Side-chain edits in a minibinder against a calcium-binding protein

A phenylalanine on one of the target's helices marks the site, alongside a methionine and a neighbouring stretch of strands and loops rich in valine, leucine and alanine. The target is a calcium-binding protein, and the binder is a helical chain of 68 residues. All structures and binding effects described here are computed predictions, not laboratory measurements.

Target sequence: MAKSPQNKEAEYEKMLEEATVDCYGEEEEFLGVLCALEDNLKFPFDAIVLVRPVKIVGVDAKKSSLRAGIVMKARIDGCAKEQSAAVFMVDVADKGSENEKWLEWAKWWGRR

Starting binder sequence: SFRRALRQLARILATPAGRERVDRRIEALRRRLAAAGIDPPEDPDEDLGEYIAMLPDSSFEFLVASLQ

Predicted complex (target, then binder):
């Protein structure tokens, strides 16, 4: 859904500045963003990924990279094996929550 | 593994119900790619292989797992 870009962007830039203090270069900035997500998301949380309800249970740091982007750990009900999904596919169920704010921030950062 | 996921997808596509479920995932993926600033294939009926190639392997494995 469209939002006022000036207000949202200013908030997102501040969040980025805080997440990347003393970071130099793309790789350090990526790690700063990843750490901010790990520190501020409250796991587990409900989401929709490709029309399927899931629980998001963490950030998948091993599969996350500059090339792959941020990758989340997901559990599908009825599936014993934990799955992973790129953050751009994750739609947080609890609208207006802090978890939604942080995931939308991560998506904004990936688009820059 | 990726090869196992591909074989499983082929079995799912063998039925009309399976094709319908796959089509719903591809349509959702198309919307997410567009929202991420990634140009999706122009025709929703375009080659499934093109959509698969746009995903990290783990996200393709998620897609197949979500069909089960």
């Amino acid at each position: 859904m469209a939002k006022s870009p000036q207000n949202k962007e200013a908030e997102y830039e501040k969040m980025l500045e805080e997440a990347t203090v003393d970071c130099y270069g793309e790789e350090e900035e990526f790690l700063g963003v990843l750490c901010a997500l790990e520190d501020n998301l409250k796991f587990p949380f409900d989401a929709i990924v490709l029309v399927r309800p899931v629980k998001i249970v963490g950030v998948d740091a091993k599969k996350s990279s500059l090339r792959a982007g941020i990758v989340m750990k997901a559990r599908i009900d009825g599936c014993a094996k934990e799955q992973s999904a790129a953050v751009f596919m994750v739609d947080v169920a609890d609208k207006g929550s802090e978890n939604e704010k942080w995931l939308e921030w991560a998506k904004w950062w990936g688009r820059r | 593994s990726f090869r196992r996921a591909l074989r499983q997808l082929a079995r799912i596509l063998a039925t009309p119900a399976g094709r319908e479920r796959v089509d719903r995932r591809i349509e959702a993926l198309r919307r997410r790619l567009a929202a991420a600033g990634i140009d999706p294939p122009e025709d929703p009926d375009e080659d499934l292989g093109e959509y698969i190639a746009m995903l990290p392997d783990s996200s393709f494995e998620f897609l197949v797992a979500s069909l089960q």

The binder meets the site through helices 2 and 4. Every edit is made in the binder, and each variant is built on and compared with the current lead, initially the starting design.

The first variant combines R32I and L55F. Binder R32, on helix 2, lies against target F88 and M89 and forms a salt bridge with D91, while loop residue L55 only grazes F88 and M89. The net prediction is much poorer binding, with no reliable placement on the target. Isoleucine cannot form the salt bridge, although the larger loop residue may also contribute.

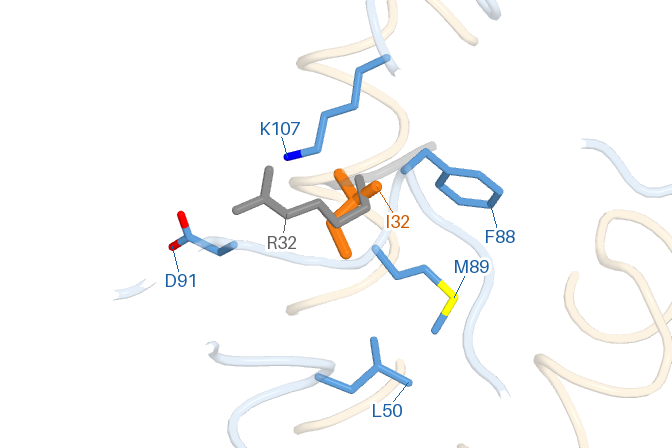
Binder edit R32I near target F88, M89 and D91, with the old side chain gray, the new one orange and target residues blue. Dashes in these pictures mark polar contacts in a single prediction; only those that persist from model to model count as bonds in the text.

The next variant carries A34R and S59D. Binder A34 has no lasting target contact, whereas S59, on helix 4, hydrogen-bonds to the backbone of target A86 and touches M89. Here the edits sharply lower predicted binding, and the pose becomes uncertain. A carboxylate may be poorly accommodated beside backbone and methionine, but A34R is not excluded as a cause.

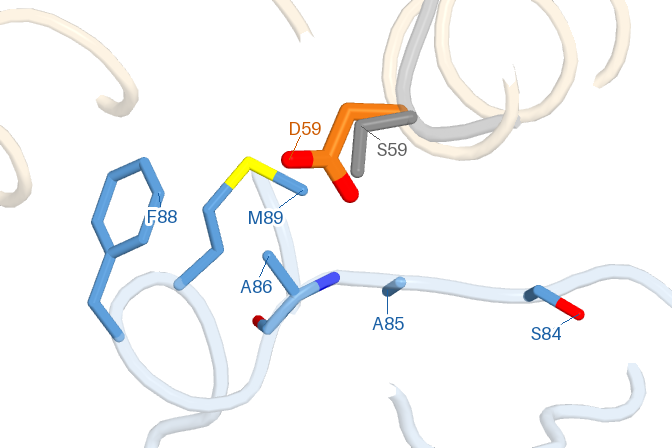
S59D, overlaid on the lead's pose, near target A86, F88 and M89.

R32A and S59E alter the binder's salt bridge to target D91 and its hydrogen bond to A86 together. The pair probably leaves the binder holding far less tightly, and no dependable complex is predicted. Alanine cannot reach D91, and glutamate puts a charge beside M89, so either could be responsible.

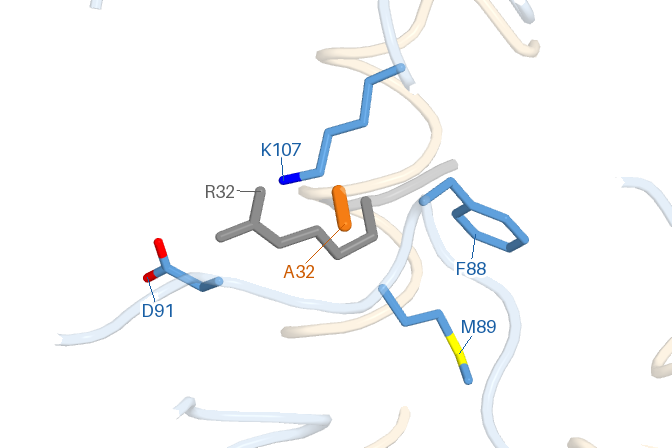
R32A, overlaid on the lead's pose, near target F88, M89 and D91.

R32K is paired with G49A, replacing the arginine over target F88, M89 and D91 and a helix 3 glycine away from the interface. In the model, the pair appears to boost binding, and this variant becomes the current lead. Binder K32 keeps the packing and salt bridge, and still sits near the like charge of target K107. Binder A49 makes no steady contact but might stabilize its helix; the two contributions cannot be separated.

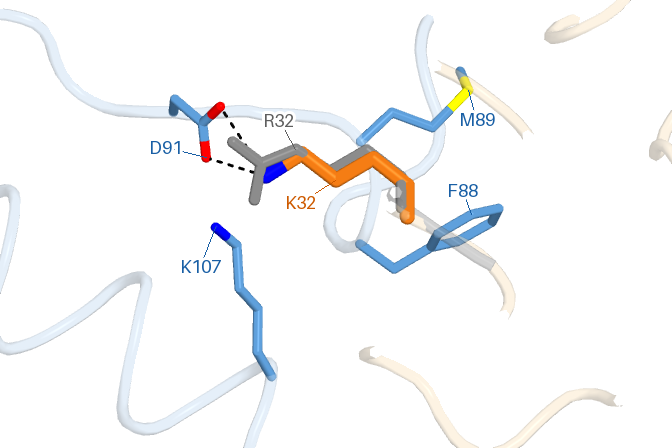
R32K near target F88, M89, D91 and K107.

A36R and F62L involve both contact helices. Binder A36 rests on target F88, and F62 sits among target V49, V54, I76, Q83 and A85. Against the current lead, the computed outcome is strongly negative, with no trustworthy pose. Leucine may underfill this largely nonpolar pocket, and arginine may crowd F88.

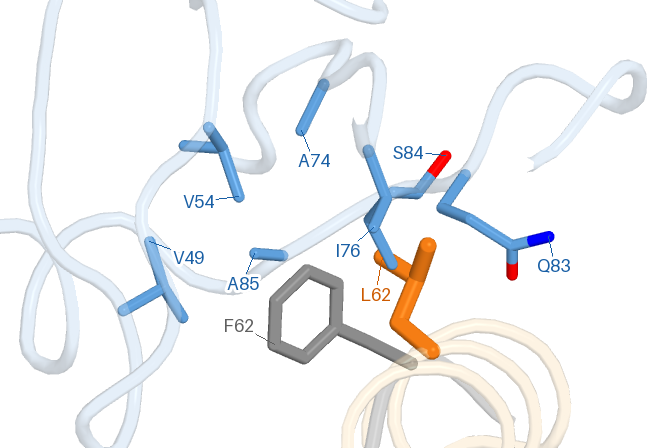
F62L, overlaid on the lead's pose, near target V49, V54, I76, Q83 and A85.

Another variant combines R25V and E61Q. Binder R25, on helix 2, hydrogen-bonds to the backbone of target L50 and lies along L50 and V51, close to the positive R52; binder E61 brushes target Q83. As a result of the edits, predicted affinity decreases greatly. Binder V25 scarcely reaches L50 and V51, binder L63 loses its contact with L50, and Q61 still only brushes Q83. A weakened hold on the target's L50 loop is a likely factor.

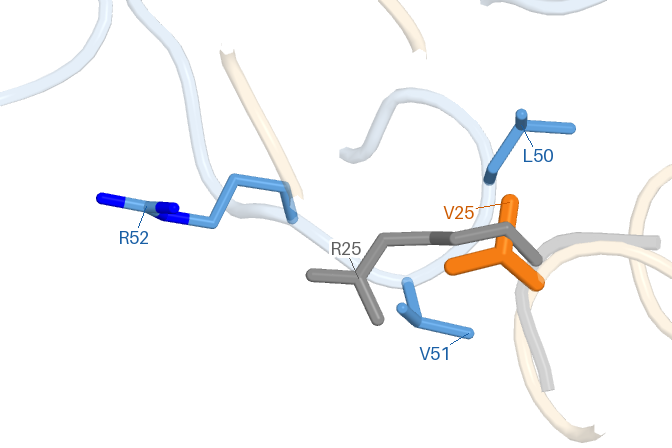
R25V near target L50, V51 and R52.

A10E and R24E introduce glutamates at binder A10, on helix 1 away from the target, and R24, on helix 2 in faint contact with target V51. The overall prediction is improved binding, and both edits enter the current lead. Binder E24 now rests against V51, binder S58 gains a contact with target K63, and E10 has no steady partner. Added negative charge may suit a site bordered by lysines and arginines, though neither edit is tested alone.

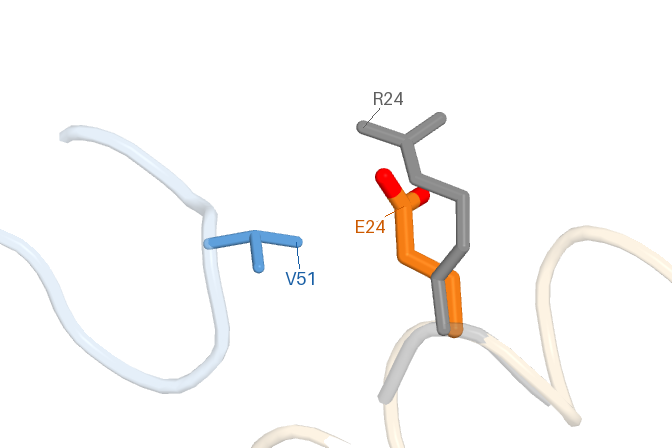
R24E near target V51.

F62L returns with L67Q, changing the binder's pocket phenylalanine and a helix 4 leucine that just reaches target R52. Here the edits lower predicted binding steeply, and the binder finds no settled position. A second such result with F62L suggests that the pocket needs the larger aromatic ring, although the edit again has a companion.

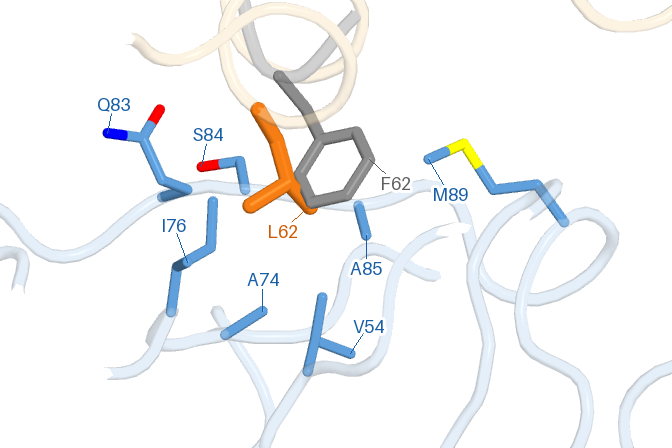
F62L near target V54, I76, Q83 and A85.

A35Y enlarges a helix 2 alanine that lightly touches target R111. The edit probably leaves the binder attached less tightly. The tyrosine does pack against R111, normally a reasonable partner for an aromatic ring, so the contacts do not explain the predicted loss.

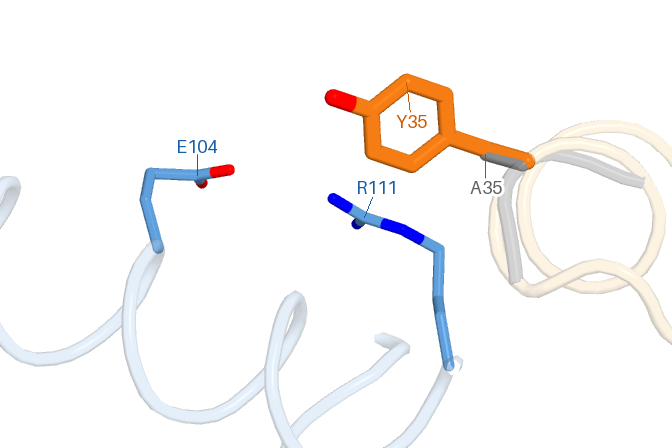
A35Y near target E104 and R111.

L29Q and F62H make two nonpolar binder residues polar: L29, which lies on target L50 and F88, and F62 in the pocket by V54 and I76. In the model, the pair appears to compromise binding severely, leaving the pose unresolved. Burying polar groups without hydrogen-bond partners is costly, which could apply at either position.

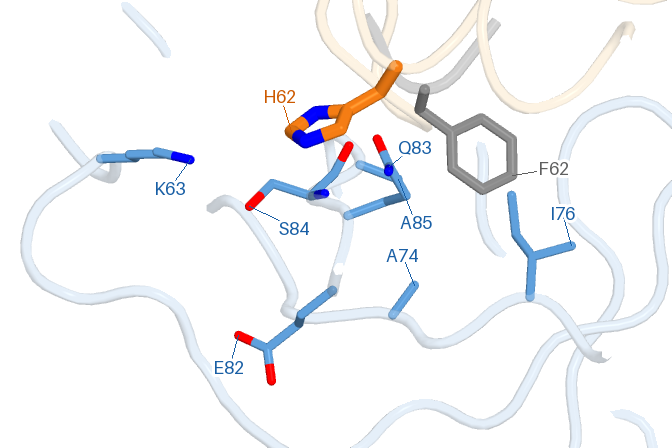
F62H, overlaid on the lead's pose, near target I76, Q83 and A85.

S58Q lengthens a helix 4 serine that touches target K63. Relative to the current lead, the computed outcome is negative for binding. The glutamine contacts target S84 instead, and its polar amide may gain too little there to offset leaving K63.

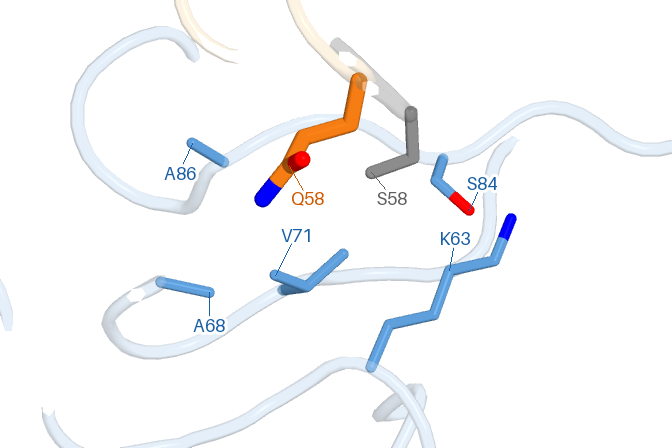
S58Q near target K63, V71, S84 and A86.

R25V is next made alone, replacing the binder arginine that lies along target L50 and V51 and bonds to the L50 backbone. With this edit, predicted affinity decreases. Valine again hardly reaches the loop, and binder L63 again loses L50. The arginine's reach and hydrogen bond apparently outweigh any repulsion from target R52. The drop is smaller than with E61Q included, though the lead has changed since then.

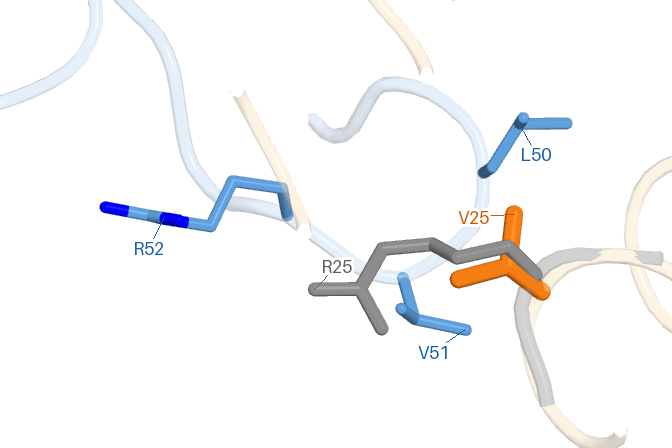
R25V near target L50, V51 and R52.

A36Y and E61T replace the binder alanine on target F88 and the glutamate at the edge of target Q83. The prediction comes down to poorer binding. Binder Y36 keeps F88 and extends to target G110 and R111, while T61 remains marginal at Q83. The wider contact does not account for the result, and either edit may carry the cost.

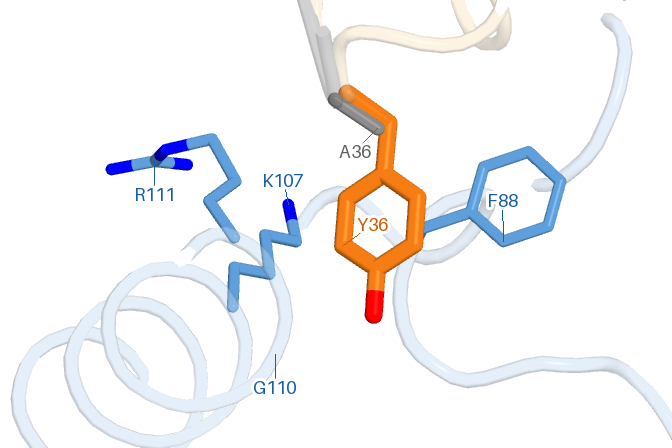
A36Y near target F88, G110 and R111.

L55Y and F62E change the binder's loop leucine, at the fringe of target F88 and M89, and its pocket phenylalanine. Here predicted binding falls a long way, and no credible pose emerges. A carboxylate among target V49, V54 and I76 is the more likely cause, though the tyrosine's effect is unknown.

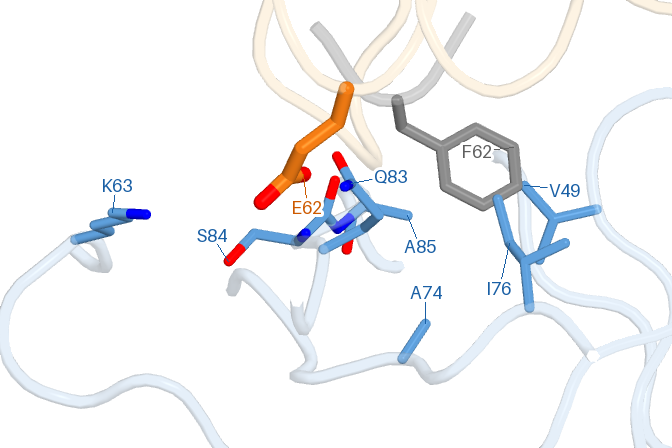
F62E, overlaid on the lead's pose, near target V49, I76, Q83 and A85.

S66F replaces a serine late in helix 4 that sits against target R52 and makes a backbone hydrogen bond with it. The edit probably leaves the binder bound much less tightly, and the model cannot place it with confidence. A bulky ring may prevent the close approach that this bond requires.

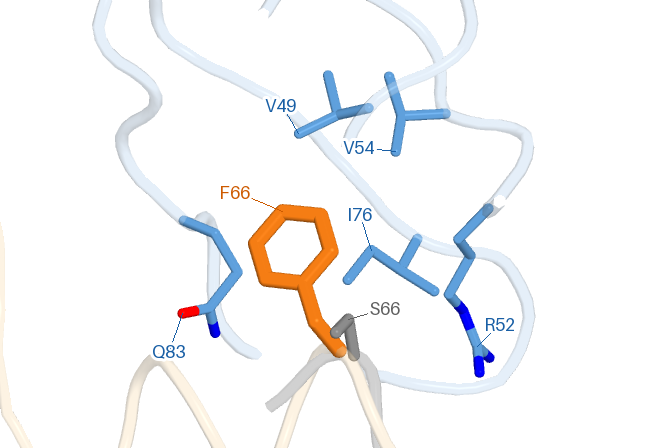
S66F near target V49, R52 and V54.

S58F puts an aromatic ring in place of the binder serine next to target K63. According to the model, it appears to boost binding, and the variant becomes the current lead. Binder F58 keeps K63 and adds target V71, S84 and A86, apparently covering a partly nonpolar patch that serine is too short and glutamine too polar to exploit. The gain comes despite lost contacts between binder L29 and target F88 and between binder F62 and target A85, and despite loss of the hydrogen bond from binder S59 to target A86.

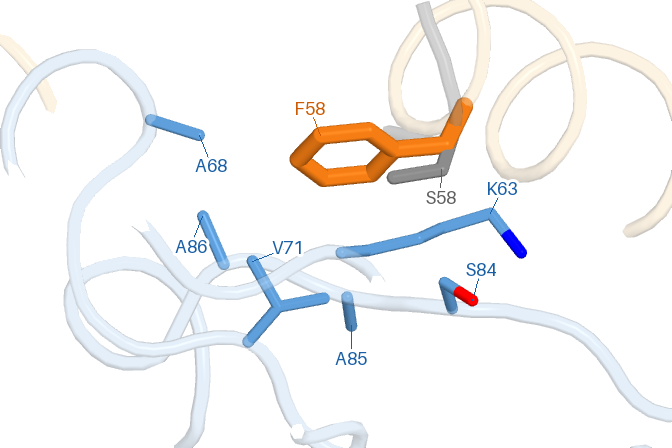
S58F near target K63, V71, S84 and A86.

D23R and S59I change a helix 2 aspartate with no steady target contact and the binder serine that now only skims target M89. Set against the current lead, the computed outcome is strongly negative for binding. Binder R23 remains out of contact and I59 presses on M89, but binder L63 loses target L50. The branched side chain may shift helix 4, and the charge reversal may add a penalty.

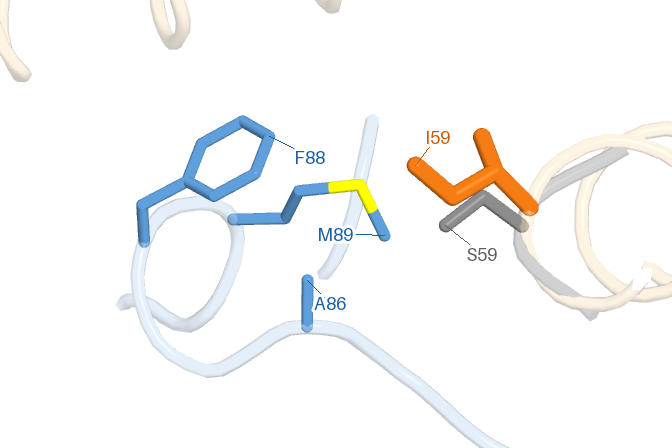
S59I near target A86, F88 and M89.

S59I is also combined with A35D, so both edits fall on binder residues in light contact, with target M89 and R111 respectively. Following these edits, predicted affinity decreases. Binder D35 stays at the margin of R111, I59 meets target F88 and M89, and binder L63 once more loses target L50. That loss in both S59I variants suggests that extra bulk here disturbs packing farther along the helix.

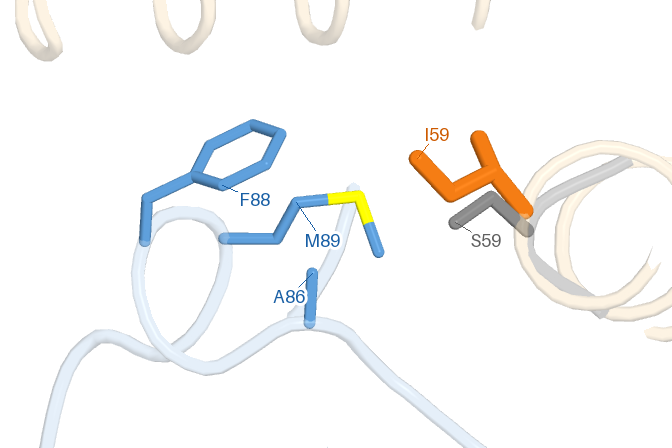
S59I near target A86, F88 and M89.

D57E lengthens a helix 4 aspartate that has no consistent target contact. On balance, the prediction is poorer binding. The glutamate makes only glancing contact with target R67, and the contacts offer no clear reason for the decline.

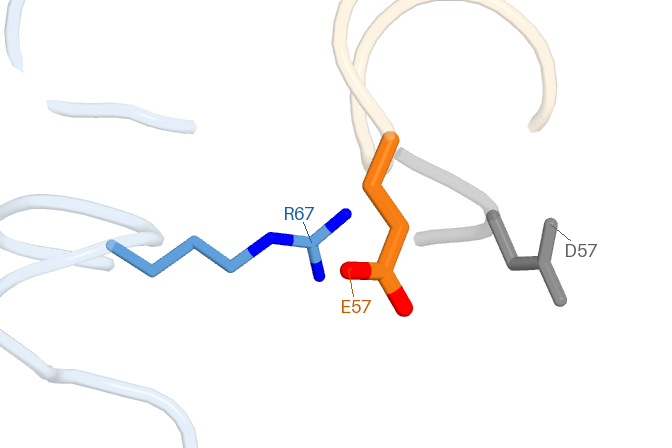
D57E near target R67.

The best design overall is the S58F variant, which also carries A10E, R24E, R32K and G49A. It is predicted to bind far better than the starting design, with a confidently modelled interface.

Final binder sequence: SFRRALRQLERILATPAGRERVDERIEALRRKLAAAGIDPPEDPDEDLAEYIAMLPDFSFEFLVASLQ

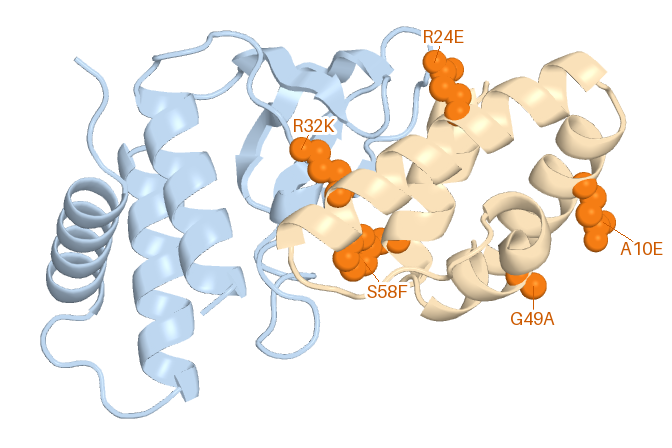
The final complex, with the target pale blue, the binder pale orange and side chains that differ from the start shown as orange spheres.

The predictions favor a binder with two aromatic anchors on helix 4: F62 in the target pocket formed by V49, L50, V54, I76 and Q83, and F58 across target K63, V71, S84 and A86. Only the gain at position 58 comes from a single edit, but every variant replacing F62 fares far worse. On helix 2, they favor an arginine at position 25 that reaches the backbone of target L50, and a long, positive side chain at 32 that crosses target F88 and M89 to pair with D91. Binder A28, L29, L33, A36 and L63 supply nonpolar cover for target L50, F88 and M89, while E24 rests on target V51.

Small residues are favored at binder positions 35, 36, 59 and 66, although the evidence at 36 and 59 comes from paired edits. The predictions argue against polar or charged groups in the pocket at 62, against shortening the side chains at 25 and 32, and against adding bulk near target F88 and R111 merely to make more contact.